# A minibinder on the helical surface of a YCII-related protein

The binder covers a mostly helical surface of a YCII-related domain-containing protein from Bacillales. Charged and amide side chains surround a small nonpolar patch, and loops form one edge of the site.

Target sequence: MSMQTYIYLLRLPERLYDPECWTEEEKTIVSRHFSYLKKNVESGVVILAGRTEQTDETGFGIVIFLARNESEAERFMNNDPAVLSEIMTGELSPYRLALMNEKFSIGV

Starting binder, 88 residues: NGSSEKEKSEEKIDIRLALRSVARNLKNADDISGDPAFDLKDARDDREMLENMLKNAKKPTKEQRKFIKESIKKFKKLEKKYEKEIAQ

In silico complex, binder last:
């Protein structure tokens, strides 16, 4: 089977919009979430991950990634520490990668 | 010293997250991809991770160790099921 592109949308509950309200456990889980995404960007599974800058109900994160089918994609999303712990909600969708700017780089 | 206590606290969280993932995977075993080769690999990876957790003294609680041992048995059964499906 060929790889398909998926996206999952991440949202925080209202209590966690303010990072100063996070417990040490929640901070650790968010750190593991970042490591999960970083590892999978480095392996090539995750195409792009990021978040909006708002710290309210209009804010969200996205993860655009590759999986063979929807079941594998759902497993990938649910293994994200933020989703697994339920400190964030995840909403999975099939994703059409229509355009990509190959001239862009995050670094210098 | 302070970083050792932080590391122990983080280890407890890591164990809890790993076991939550295992519980979900066992609950949803019938909803996995339906390709027995991938299903076998996933079950084997979880079993090996659990065996390593017991071996490496990550300090799971008594209750966590009981769950780990029970889960290893369940994954071994799943692995045999998938191996049989592959052979057909």
């Amino acid at each position: 089977m060929s790889m398909q592109t998926y996206i999952y949308l991440l949202r925080l509950p209202e209590r966690l919009y303010d990072p100063e309200c996070w417990t040490e456990e929640e901070k650790t889980i968010v750190s593991r979430h970042f490591s999960y995404l970083k590892k999978n960007v480095e392996s090539g599974v995750v195409i792009l991950a990021g978040r909006t800058e708002q710290t309210d109900e209009t804010g969200f994160g996205i993860v655009i990634f590759l999986a063979r089918n929807e079941s594998e994609a759902e497993r990938f999303m649910n293994n994200d520490p933020a989703v697994l712990s339920e400190i964030m909600t995840g909403e999975l969708s099939p994703y059409r990668l229509a355009l990509m700017n190959e001239k862009f780089s995050i670094g210098v | 010293n302070g970083s050792s206590e932080k590391e122990k606290s983080e280890e407890k969280i890591d164990i809890r997250l790993a076991l939550r993932s295992v519980a979900r995977n066992l609950k949803n075993a019938d909803d996995i991809s339906g390709d027995p080769a991938f299903d076998l690999k996933d079950a084997r990876d979880d079993r090996e991770m659990l065996e390593n957790m017991l071996k490496n003294a990550k300090k799971p609680t008594k209750e966590q160790r009981k769950f780990i041992k029970e889960s290893i048995k369940k994954f071994k059964k799943l692995e045999k099921k998938y191996e049989k499906e592959i052979a057909q």

Binder helix 1 runs from target E25, T28 and R32, past L84, to N78 and N79, while helix 2 meets target R68 and R75. The structures are computed, and every gain, loss or unchanged result is likewise an estimate, with nothing measured. Substitutions are always in the binder, and each design is compared with the parent sequence, the best one so far.

## The middle of helix 1

R20H replaces an arginine that lies against target L84 and hydrogen-bonds to its backbone. The substitution is expected to hurt. The variant cannot be placed reliably on the target; histidine may be too short to reach that backbone.

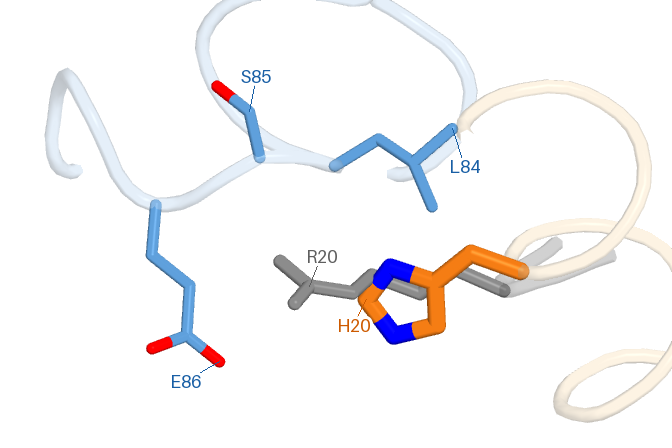
R20H beside target L84, S85 and E86, with the old side chain in gray, the new one in orange and target residues in blue. Dashes in these pictures mark polar contacts in a single prediction; some don't hold up in repeat predictions, and the text doesn't count them.

One turn along, R24N shortens an arginine that rests on target N78 and bonds to its backbone. This is a predicted gain, and N24 enters the parent sequence. The asparagine only grazes target N78 and L84, but binder N25 and I32 now lie against target R75. A smaller, neutral residue may let its neighbors settle around that positive charge.

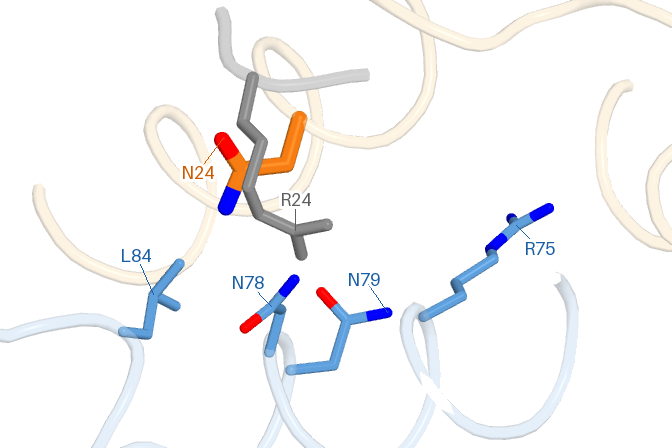
R24N with target R75, N78, N79 and L84.

## The binder loop and the target's arginines

S33K alters a loop serine in faint contact with target M1, R68, N69 and E72. A predicted loss follows. Lysine finds no lasting partner, and although binder R20 gains contact with target E86, binder I32 leaves target R75. The loop may accommodate a long, positive side chain poorly.

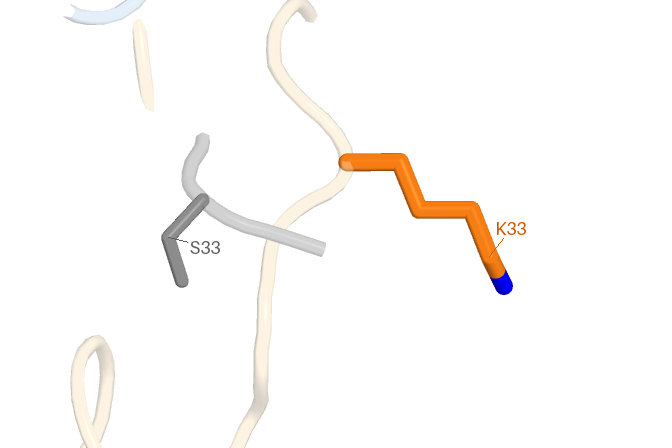
S33K, with the old binder laid onto the new pose.

On helix 1, D14Y swaps an aspartate, salt-bridged to target R32, for an aromatic ring. It is expected to hurt badly. No dependable binding arrangement emerges, plausibly because tyrosine both removes the complementary charge and adds bulk.

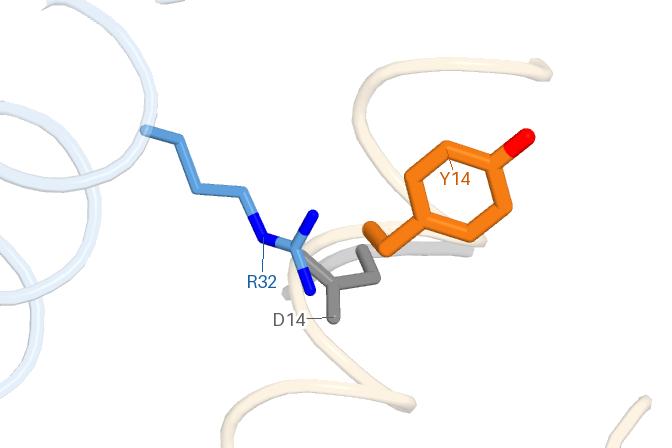
D14Y beside target R32.

F38R changes the helix 2 phenylalanine that leans on target R68. The substitution is expected to help and is carried forward. Arginine still lies along target R68, despite their like charges, and adds a salt bridge to target E72 that probably offsets the repulsion. Binder N24 gains hydrogen bonds to target N79 and the R75 backbone, while binder N25 and D46 lose their links to that arginine.

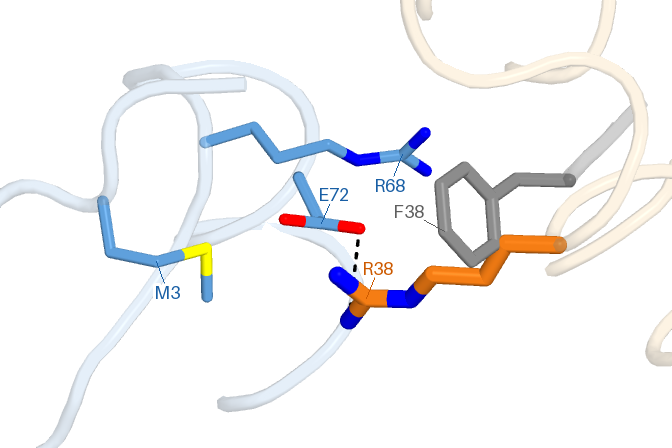
F38R with target M3, R68 and E72.

## The contact faces of the two helices

S21L puts leucine where a helix 1 serine hydrogen-bonds to target N79. The predicted loss is large. Leucine touches that asparagine without bonding to it, and binder N24 loses its bond to the target R75 backbone, though new polar contacts form elsewhere. The position seems to suit a small polar side chain.

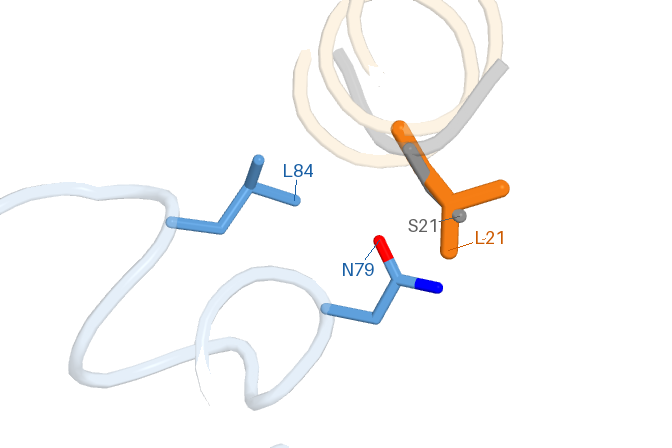
S21L beside target N79 and L84.

In helix 2, D39Q neutralizes an aspartate that forms a salt bridge with target R68. This is expected to hurt considerably. Glutamine holds no consistent contact, and both hydrogen bonds from binder N24 to the target disappear. The charge pair may therefore help position more than its own helix.

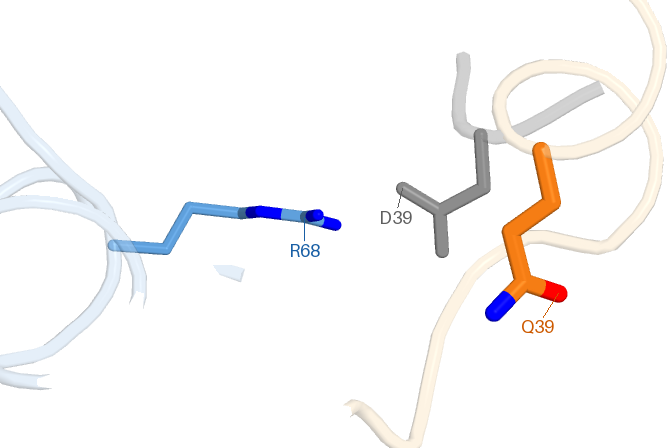
D39Q beside target R68.

The next design pairs D14N with N25L in helix 1, where the aspartate bridges to target R32 and the asparagine bonds to target N79. Together they bring a large predicted loss, and the binder's placement becomes uncertain. Asparagine keeps roughly the shape of aspartate, so lost charge could explain both this result and D14Y, but N25L may also contribute.

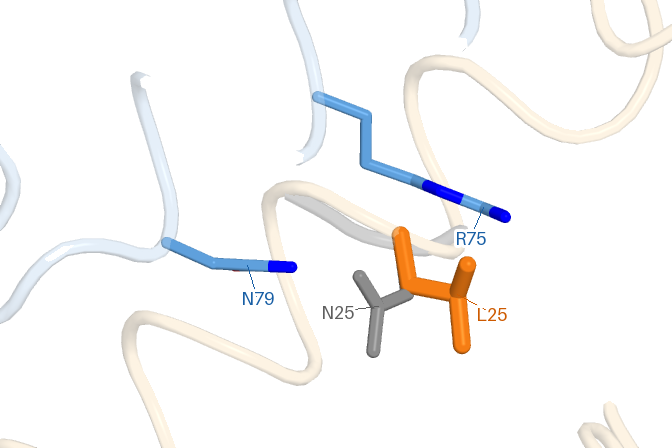
N25L near target R75 and N79, with the variant laid onto the earlier design's pose.

L17T shrinks the helix 1 leucine that sits against target R32 and L84. It is expected to hurt severely. There is no trustworthy model of the new contacts, but short, polar threonine probably cannot fill the nonpolar space between the target's leucine and the stem of its arginine.

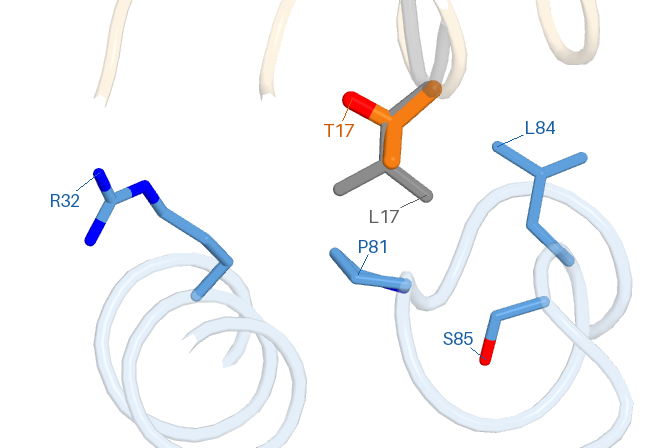
L17T near target R32, P81, L84 and S85, with the variant laid onto the earlier design's pose.

D42A trims a helix 2 aspartate that by now only brushes target R75. The prediction is essentially unchanged, and the parent sequence keeps D42. Alanine makes equally faint contact, while other contacts are gained and lost around it. The acid appears dispensable in this background.

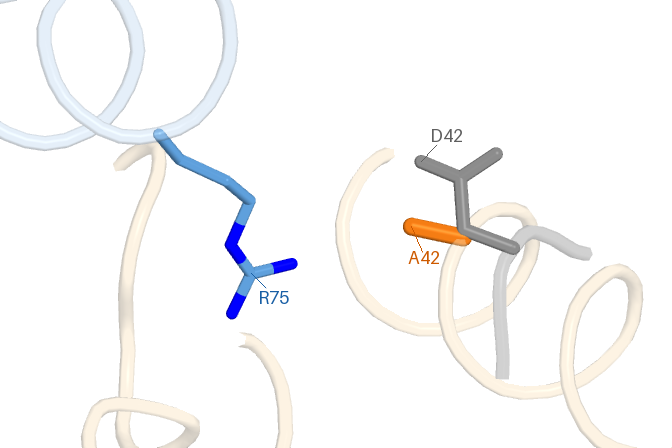
D42A beside target R75.

## Around the end of helix 1

D31E lengthens an acid at the end of helix 1 that skims target S71, while R38F replaces the arginine contacting target R68 and E72. The pair gives a large predicted loss. Binder E31 stays marginal, F38 touches target R68 without the salt bridge, and binder N24 loses its hydrogen bonds. Undoing F38R is a likely cause, although the effect of D31E is not separated.

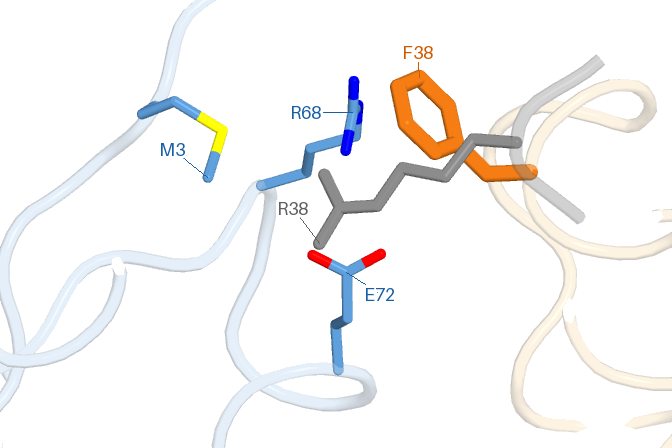
R38F with target M3, R68 and E72.

N28Y and D31K change two helix 1 residues, the first without a stable target contact and the second just reaching target S71. The result is a predicted gain, and both join the parent sequence. Tyrosine lies across target S71, E74 and R75 and hydrogen-bonds to E74 and N78, whereas lysine only grazes target N69 and S71. A ring with a polar tip plausibly suits this surface, covering side-chain stems while bonding to their ends, but the gain belongs to the pair.

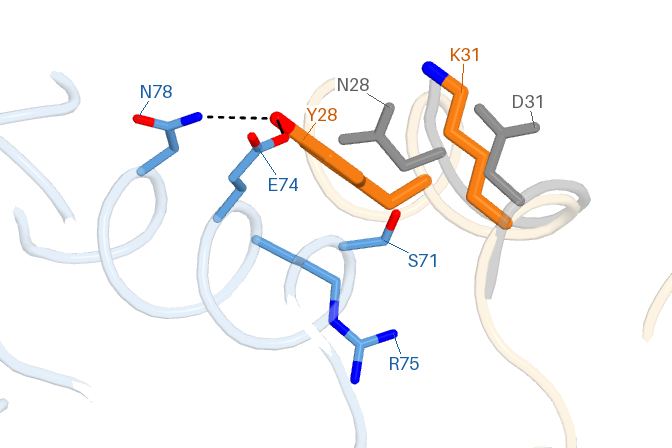
N28Y and D31K with target S71, E74, R75 and N78.

N24G comes together with D45L. Binder N24 rests on target N78 and bonds to N79 and the R75 backbone, while binder D45 in helix 2 has no regular target partner. The design is expected to hurt greatly. Neither new residue engages the target. Losing the amide's bonds and placing flexible glycine in a helix are likely costs, though D45L cannot be excluded.

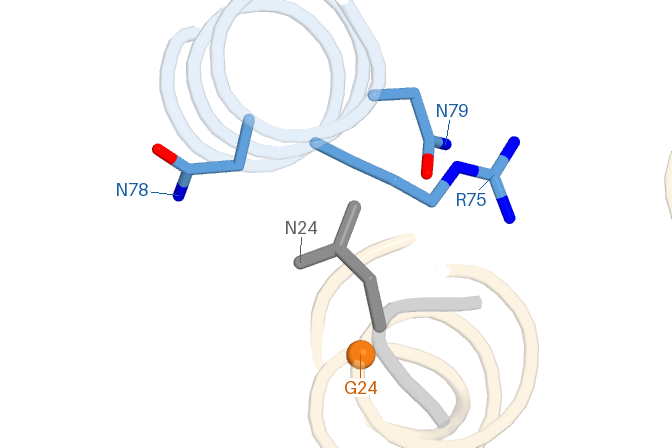
N24G with target R75, N78 and N79.

## The two flanks of the site

Early in helix 1, I13H replaces an isoleucine nestled against target E25 and T28. A loss is predicted. Histidine touches and hydrogen-bonds to target E25, but neither it nor binder E10 retains contact with target T28. The new bond apparently does not repay the lost packing.

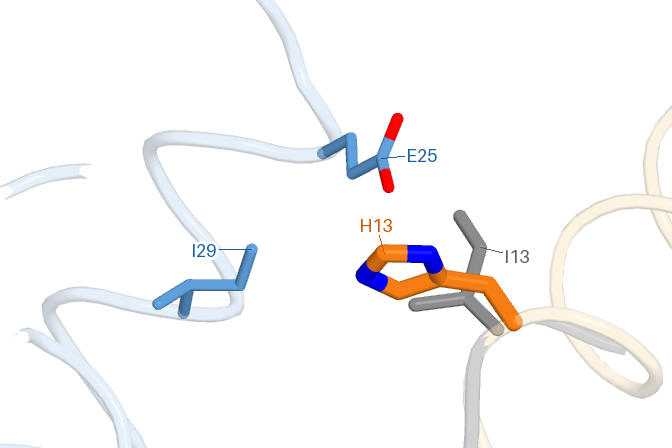
I13H near target E25 and I29, with the old binder laid onto the new pose.

I32P alters the loop residue that covers target S71, E72 and R75. It is expected to hurt. Proline merely brushes target N69, and the backbone of binder S33 loses its bond to target R68. Shorter reach and a constrained backbone probably spoil the loop's fit.

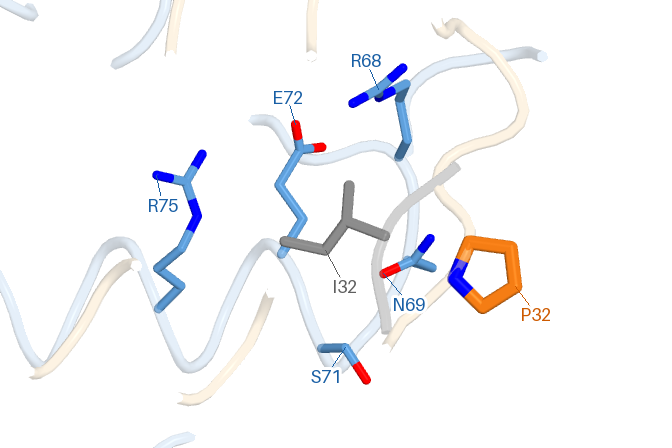
I32P with target R68, N69, S71, E72 and R75.

Y28N removes the ring spanning target S71, E74, R75 and N78, and D46F replaces a helix 2 acid with no persistent target contact. The combination is a large predicted loss. Neither replacement holds on to the target, and binder N24 and I32 each lose part of their contacts. This fits a useful role for the tyrosine, although it is again changed alongside another residue.

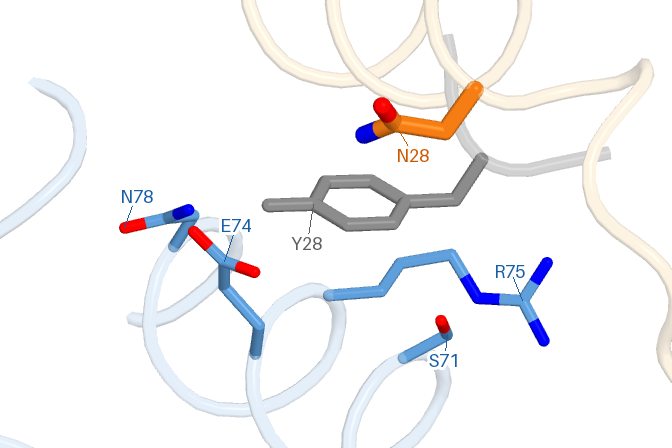
Y28N with target S71, E74, R75 and N78.

D35S changes a loop aspartate lightly touching target M1 and R68, and R38Q changes the arginine that lies on target R68 and bridges to E72. Together they are expected to hurt. Serine remains peripheral, glutamine finds no stable partner, and binder S33 and D39 lose their bonds to target R68. Missing charge at position 38 is a reasonable explanation, with the share of D35S unknown.

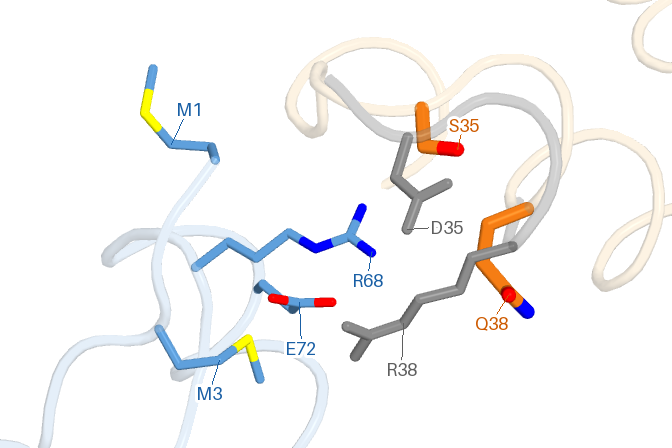
R38Q and D35S with target M1, M3, R68 and E72.

## The whole interface

The best design carries R24N, N28Y, D31K and F38R. It represents a large predicted gain over the start, and its interface is modelled with confidence.

Final binder: NGSSEKEKSEEKIDIRLALRSVANNLKYADKISGDPARDLKDARDDREMLENMLKNAKKPTKEQRKFIKESIKKFKKLEKKYEKEIAQ

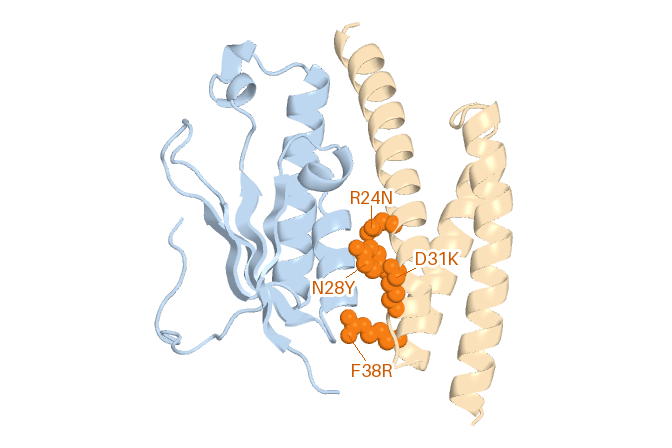
The final complex, with the target in pale blue, the binder in pale orange and side chains that differ from the start as orange spheres.

Along binder helix 1, the predictions favor an acid at 14 for target R32, aliphatic side chains at 13 and 17, and an arginine at 20 that reaches the target L84 backbone. Facing target N79, they favor compact hydrogen-bonding residues, notably binder S21 and N24. Tyrosine at 28, assessed together with lysine at 31, extends coverage to target E74.

Beyond that helix, the preferred binder has isoleucine at 32 against target R75, a small residue at 33, and complementary charges, with binder R38 facing target E72 and binder D39 facing target R68. The predictions argue against neutralizing the acids at 14 and 39, making 13 or 17 polar, shortening 20, putting a bulky nonpolar residue at 21, or introducing proline at 32 or lysine at 33.